Student: The target is a Knr4/Smi1-like domain-containing protein from Helicobacter pylori: METIPTNSELNWEFVEPLNEKALSGLEDQLKMGLSDAFKDFIKRSNYGFSQWRSFMVGNKSYTFKHVLNFNLEGKGLFIDFMKSLKEWLKPEEIIFANDGYGGYYLLNTASGVALFLDTDDGSKHALLHLKMFLKKLESRG

The starting binder is a nanobody: QLQLVESGGGLVQAGGSMRLSCAASRNTGNYLMGWHRQAPGKQRELVAKIEDDDTFYADSVKGRFTISRDNTKNTVYLQMNSLKVEDTAVYYCAAVGPGNYRLYWGQGTQVTVSS

Predicted structure:
């Protein structure tokens, strides 16, 4: 696709930038600490779409489509998803993305492990530690 | 395959206006449609997007640019008013399809704002 502009680090499209108040207040809003790796990821990808992303963890294929919105106002706010899916979440888990088919990506903020939640049957699948997960997600070009 | 073709770019003096068009090869009424721009040496950035009747604008263009669409012509527009030299960039039309969220890009049109 010769007309698609690409950056060496970024492959997120239709991104709504995270504003400074939303970023600086995020940990207070959640009442938990967040790693620099996660905050940096949200800054570059907020509410964005990946180019078609399928990746393998073990023998299972996963699709990553859309990062939720971490701003304080607008559409697709992650906090609204947190409220609507609260019964599926442990206290230390946050939702940050979806697969477009009823699956959600979670971060366990205590362990630093990314997980996949399938809302069809409520199953959760540990994927990778966040830094390794993000490397696998973003370095395919 | 959906094809997107931009037109309407060119040279304009600061303070002026310009309208970009993005013609789609088929109906995109249920697509997320948008405009990105890339200035020399900078990363591509979202300028505006429209989905159904909902719009979003980057802070740098809010109040000056308007995205709209005419589904009878399969065309999305970007009306750019009060242009500044910093608006100089290649402007790209982009779309996200329903269902599978596939991304489509046009080839871009140059907008140059002279002081």
């Amino acid at each position: 696709m010769e007309t698609i502009p690409t950056n060496s680090e970024l492959n997120w499209e239709f991104v709504e930038p995270l504003n400074e108040k939303a970023l600086s207040g995020l940990e207070d809003q959640l009442k938990m600490g967040l790693s620099d790796a996660f905050k940096d990821f949200i800054k570059r990808s907020n509410y964005g779409f990946s180019q078609w992303r399928s990746f393998m963890v073990g023998n299972k294929s996963y699709t990553f489509k859309h990062v939720l919105n971490f701003n304080l106002e607008g559409k697709g706010l992650f906090i609204d998803f947190m409220k609507s899916l609260k019964e599926w979440l442990k206290p230390e888990e946050i939702i940050f993305a979806n697969d477009g088919y009823g699956g959600y990506y979670l971060l366990n903020t205590a362990s630093g492990v990314a997980l996949f939640l399938d809302t069809d049957d409520g199953s959760k699948h540990a994927l990778l530690h966040l830094k390794m997960f993000l490397k696998k997600l973003e370095s395919r070009g | 395959q959906l094809q997107l073709v931009e037109s309407g770019g060119g040279l304009v003096q600061a303070g002026g206006s310009m309208r970009l068009s993005c013609a789609a090869s088929r109906n995109t009424g249920n697509y997320l449609m948008g405009w990105h721009r890339q200035a020399p040496g900078k990363q591509r950035e979202l300028v505006a997007k429209i989905e159904d009747d909902d719009t979003f604008y980057a802070d740098s263009v809010k109040g000056r640019f308007t995205i709209s669409r005419d589904n009878t012509k399969n065309t999305v527009y970007l009306q750019m008013n009060s242009l500044k030299v910093e608006d100089t960039a290649v402007y790209y039309c982009a779309a996200v399809g329903p269902g599978n969220y596939r991304l489509y890009w046009g080839q871009g049109t140059q907008v140059t704002v002279s002081s």

Where do they meet?

Tutor: Numbering each chain sequentially, without an antibody scheme, target Phe14 is surrounded by binder Leu32, His36, Leu46, Ala94, Val96 and Leu103, several of which also touch target Phe49. Binder Arg44, Lys49 and Asp54 form salt bridges with target Glu13, Glu16 and Lys75, respectively. All structures and outcomes here are computer predictions, not measurements.

Student: The first candidate is Leu32Met in CDR1, where leucine rests against target Phe14 and Phe49. How would it fare relative to the start?

Tutor: Likely on par, so the starting design remains the current lead. Methionine touches both rings, suggesting that either hydrophobic side chain serves. Binder Glu51 and Asp52 gain contacts around target Tyr47 and Lys75, without evident benefit.

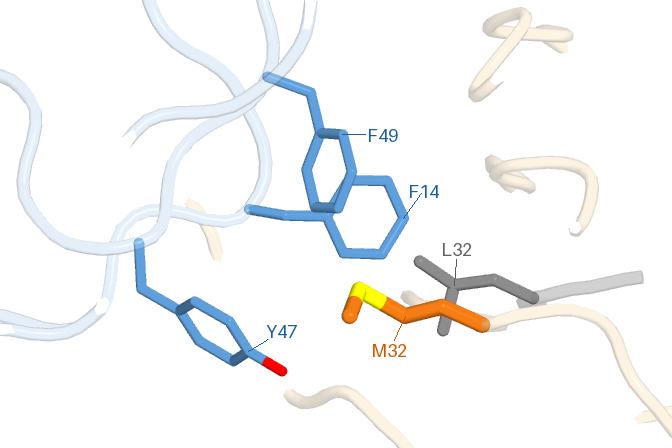
Leu32Met, with the old side chain gray, the new one orange, and target Phe14, Tyr47 and Phe49 blue. Each close-up shows one of several predicted models, with close polar atoms joined by dashes; the text counts only contacts that most of the models share.

Student: Binder Gly99 in CDR3 only grazes target Tyr101. Does Gly99Arg weaken or strengthen binding?

Tutor: It is predicted to strengthen it, and this becomes the current lead. Arginine merely brushes target Gly100, but binder Asn100 now meets target Tyr101, and the binder's own Tyr101 meets target His66. Replacing flexible glycine may settle the loop so that its neighbours fit better.

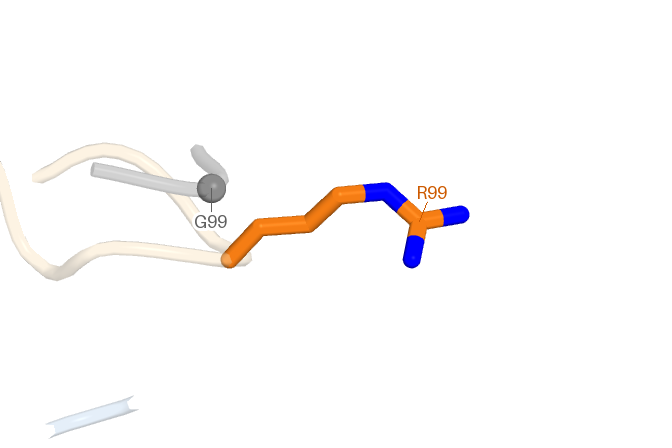
Gly99Arg, with no target residue near enough to be drawn.

Student: Binder Leu103 in CDR3 lies against target Glu13, Phe14 and Gln51. What happens to binding with Leu103Arg?

Tutor: It likely drops sharply. No reliable pose emerges, so there are no new contacts to read. A charged group is probably costly to bury beside target Phe14.

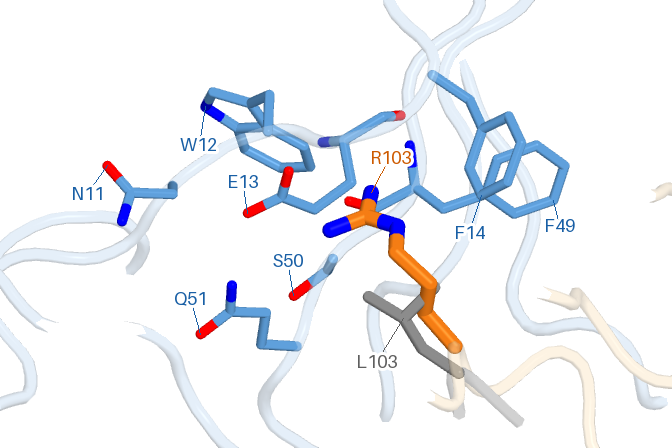
Leu103Arg laid onto the earlier pose, with target Asn11, Trp12, Glu13, Phe14, Phe49, Ser50 and Gln51.

Student: Binder Phe56 in CDR2 touches target Glu16 and Pro17, while binder Tyr101 touches target Phe49, Lys65, His66 and Gly100. Does Phe56Tyr + Tyr101Lys outperform the current lead?

Tutor: No, it is predicted to underperform badly. The pose shifts, and binder Tyr56 touches only target Glu16. Binder Lys101 lies against target Arg53 and Lys65, with a backbone hydrogen bond to the former. Trading a ring for a positive charge among positive residues may be the trouble, though the edits are not separated here.

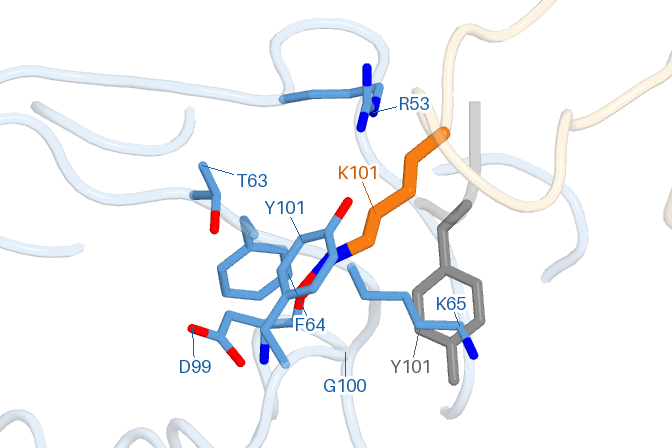
Tyr101Lys, with target Arg53, Thr63, Phe64, Lys65, Asp99, Gly100 and Tyr101.

Student: Binder Leu32 contacts target Phe14 and Phe49, and binder Asn100 contacts target Tyr101. What is the prediction for complex formation with Leu32Ser + Asn100Arg?

Tutor: It is predicted to be strongly disfavoured, with no dependable placement of the binder. Small, polar serine could leave the two phenylalanines poorly covered, but the arginine may also contribute.

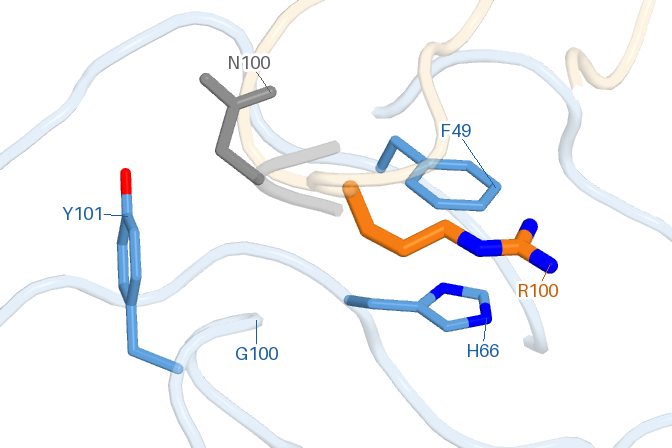
Asn100Arg laid onto the earlier pose, with target Phe49, His66, Gly100 and Tyr101.

Student: Binder Gly34 in CDR1 just reaches target Phe14. If Gly34Arg were built, would it beat the current lead?

Tutor: Probably not; it would fall far short, and the model cannot settle on a complex. Having no side chain, glycine probably leaves room for target Phe14 that arginine would fill.

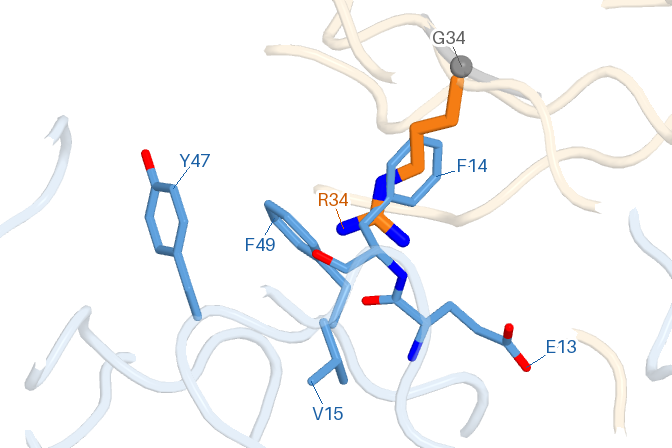
Gly34Arg laid onto the earlier pose, with target Glu13, Phe14, Val15, Tyr47 and Phe49.

Student: In CDR2, binder Asp54 pairs with target Lys75, and binder Phe56 covers target Glu16 and Pro17. How would Asp54Tyr + Phe56Tyr fare?

Tutor: Likely better than the current lead, and both edits are carried forward. Binder Tyr54 gives up the salt bridge but lies against target Glu16, Gly74 and Lys75, hydrogen bonding to the glutamate. Binder Tyr56 keeps the old ring's partners. The wider reach at 54 is a plausible cause, though this pair alone cannot assign credit.

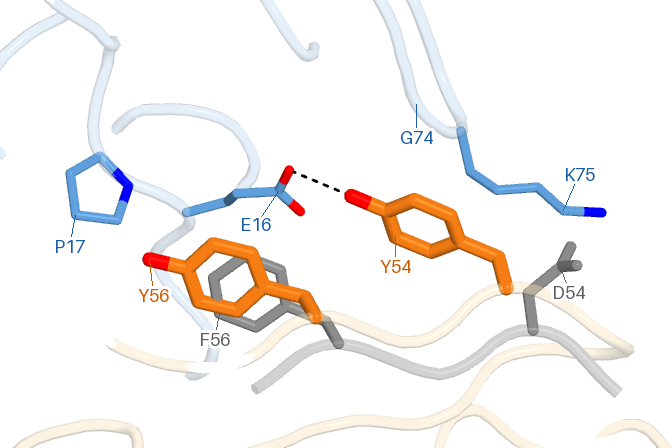
Asp54Tyr + Phe56Tyr, with target Glu16, Pro17, Gly74 and Lys75.

Student: Binder Asn100 sits against target Tyr101. Does Asn100Met weaken or strengthen binding?

Tutor: Modelled binding strengthens, so the edit joins the current lead. Methionine meets the same tyrosine, and binder Asp52 gains close contact with target Lys75. A pliable, nonpolar chain probably suits the aromatic ring better than a polar amide does.

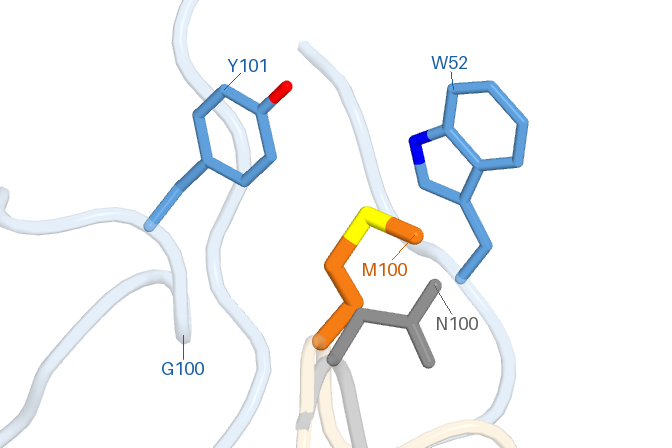
Asn100Met, with target Trp52, Gly100 and Tyr101.

Student: Binder Val96 in CDR3 touches target Phe14 and Phe49. What happens to binding with Val96Leu?

Tutor: It likely goes down. Leucine keeps only target Phe49. Binder Arg99 gains a backbone hydrogen bond to target Tyr101, but binder Glu51 loses its hydrogen bond to target Tyr47, and both it and binder Asp52 lose packing against target Lys75. The longer side chain may disturb the seating as far away as CDR2.

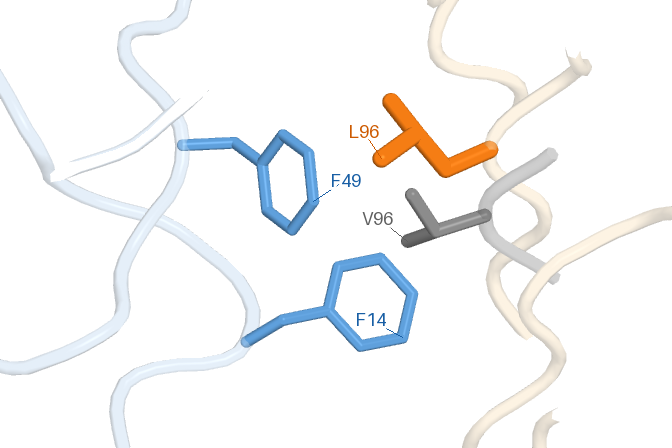
Val96Leu, with target Phe14 and Phe49.

Student: Does Val96Met, at the same spot beside those two rings, outperform the current lead?

Tutor: No, it is expected to underperform. Methionine reaches both rings, but the pose shifts. Binder Tyr101 picks up target Arg53, while binder Asp52, Tyr56 and Met100 lose packing against target Lys75, Pro17 and Tyr101, respectively. Both replacements are hydrophobic and longer than valine, so space seems to be the limit.

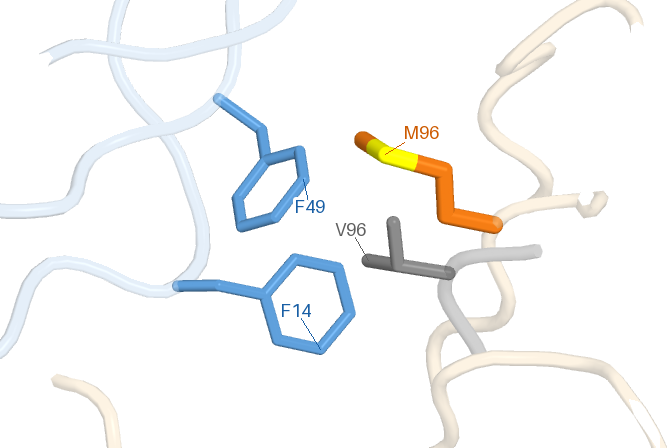
Val96Met, with target Phe14 and Phe49.

Student: Binder Asp52 forms a salt bridge with target Lys75, and binder Met100 leans on target Tyr101. What is the prediction for Asp52Gln + Met100Asn?

Tutor: Complex formation is predicted to be disfavoured. Glutamine finds no lasting partner, and asparagine only skims target Arg53, Lys65 and Tyr101. Binder Glu51 and Tyr54 also lose contact with target Lys75 and Gly74, respectively. Undoing the helpful methionine probably costs something, and losing the charge pair may add to it.

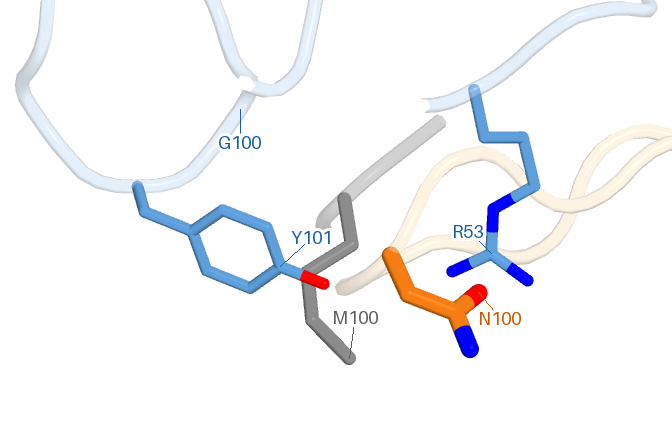
Met100Asn, with target Arg53, Gly100 and Tyr101.

Student: Binder Leu103 now touches target Glu13, Phe14, Phe49, Ser50 and Gln51. If Leu103Arg were built in this background, would it beat the current lead?

Tutor: Probably not; it would again fall far short. The binder adopts a different pose, with arginine against target Tyr101, hydrogen bonded to its backbone, and forming salt bridges with target Asp118 and Asp120. Those attractive pairings apparently cannot replace leucine's fit by the phenylalanines.

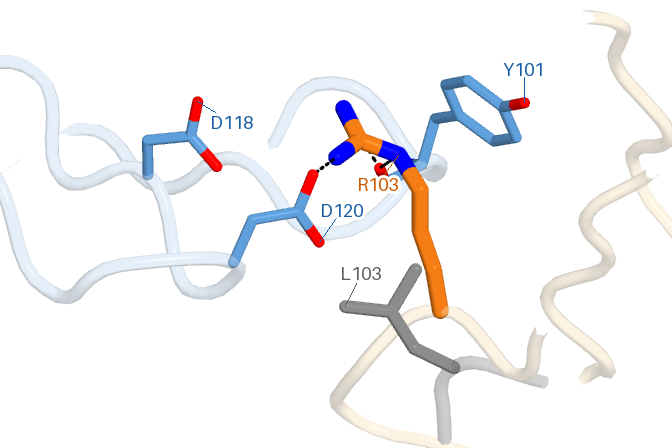
Leu103Arg, with the old binder laid onto the new pose, beside target Tyr101, Asp118 and Asp120.

Student: Binder Tyr54 hydrogen bonds to target Glu16 and also touches target Gly74 and Lys75. How would Tyr54Asp fare?

Tutor: Likely worse than the current lead. Aspartate restores the salt bridge to target Lys75 but loses the other partners, and binder Tyr101 loses its backbone hydrogen bond to target Lys65. Since binder Tyr56 stays, this isolates position 54, where the ring's broad contact seems worth more than the charge pair.

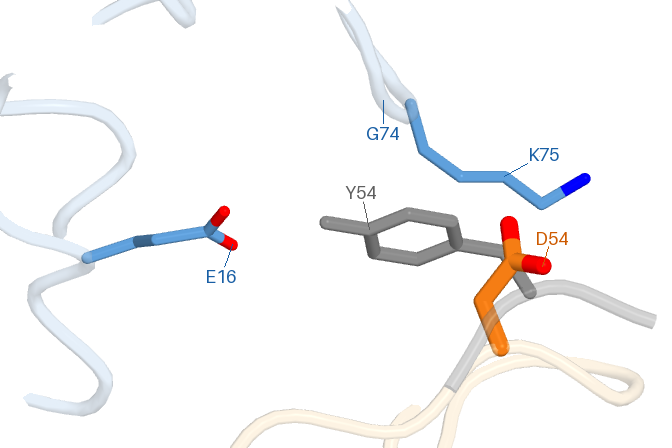
Tyr54Asp, with target Glu16, Gly74 and Lys75.

Student: Binder Arg102 in CDR3 has only glancing contact with target Lys65. Does Arg102Lys weaken or strengthen binding?

Tutor: It weakens predicted binding. Lysine keeps the charge but has no consistent target contact, and binder Asp52 loses packing against target Lys75. The contacts do not really explain this result.

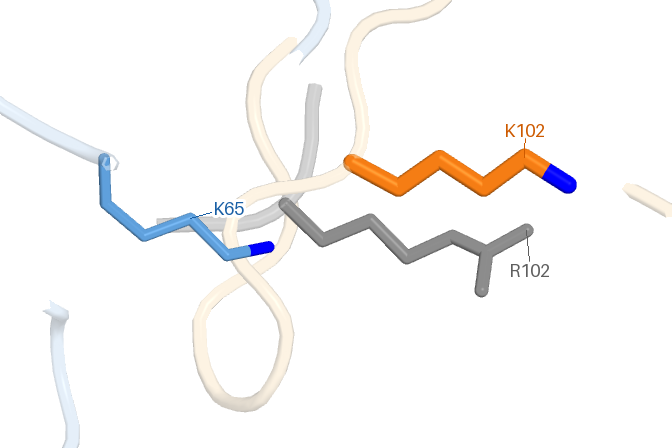
Arg102Lys, with target Lys65.

Student: Binder Tyr56 rests on target Glu16 and Pro17. What happens to binding with Tyr56Arg?

Tutor: It likely falls steeply. Arginine forms a salt bridge with target Glu16 but leaves target Pro17, and binder Tyr101 loses its backbone hydrogen bond to target Lys65. Aromatic rings stack well on proline, and another charge may add little when binder Lys49 already pairs with that glutamate.

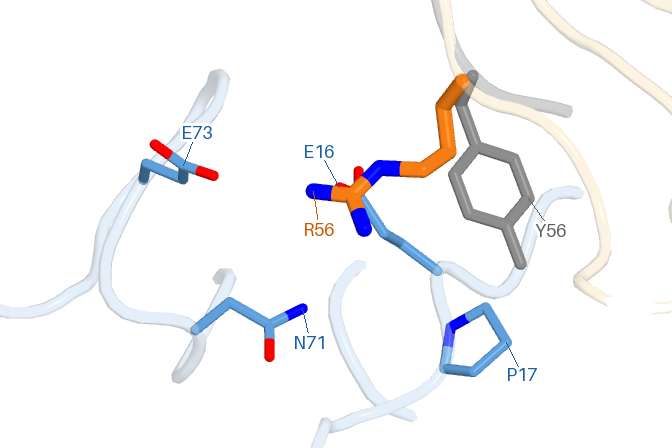
Tyr56Arg, with target Glu16, Pro17, Asn71 and Glu73.

Student: Binder Leu103 nestles among target Glu13, Phe14, Phe49, Ser50 and Gln51. Does Leu103Phe outperform the current lead?

Tutor: No, it is predicted to do far worse. Phenylalanine keeps those partners except target Gln51, but the pose shifts. Binder Met100 gains a backbone hydrogen bond to target Arg53, while binder Glu51 and Asp52 lose contacts around target Tyr47 and Lys75. Together with the arginine results, this suggests that leucine's size and shape matter as well as its hydrophobicity.

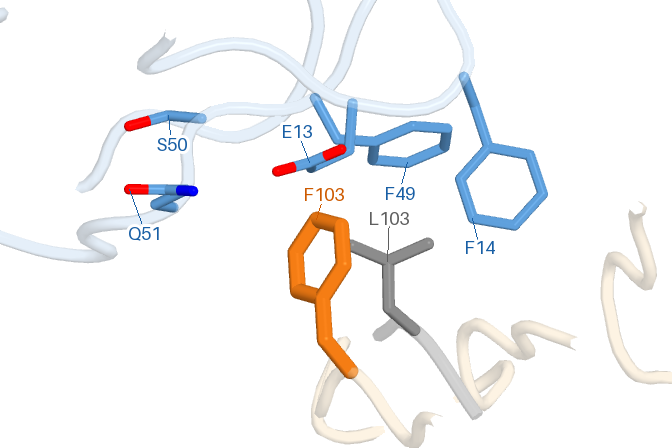
Leu103Phe, with target Glu13, Phe14, Phe49, Ser50 and Gln51.

Student: Which design comes out best overall?

Tutor: The one carrying Asp54Tyr + Phe56Tyr + Gly99Arg + Asn100Met: QLQLVESGGGLVQAGGSMRLSCAASRNTGNYLMGWHRQAPGKQRELVAKIEDDYTYYADSVKGRFTISRDNTKNTVYLQMNSLKVEDTAVYYCAAVGPRMYRLYWGQGTQVTVSS

It is predicted to bind far better than the start, with moderate confidence in the modelled interface.

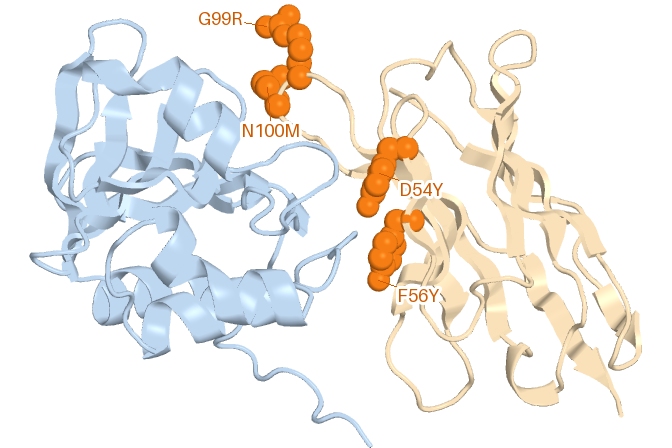
The final complex, with the target pale blue, the binder pale orange, and side chains that differ from the start as orange spheres.

Student: So what does this target want from a binder?

Tutor: The predictions favor a closely fitted nonpolar core around target Phe14 and Phe49. On the binder, that means leucine or methionine at 32, compact valine at 96, leucine at 103, and glycine leaving room at 34.

In CDR2, they favor tyrosine at 54 spanning target Glu16 and Lys75, an aromatic ring at 56 over target Pro17, and probably acidic residues at 51 and 52 near target Lys75. In CDR3, they favor methionine at 100 against target Tyr101, and arginines at 99 and 102, whose effects seem indirect. Binder Tyr101 looks worth keeping, although its only replacement comes paired with another edit.

They disfavor charge in the core, extra bulk at binder positions 34, 96 and 103, and trading a well-placed ring for a salt bridge.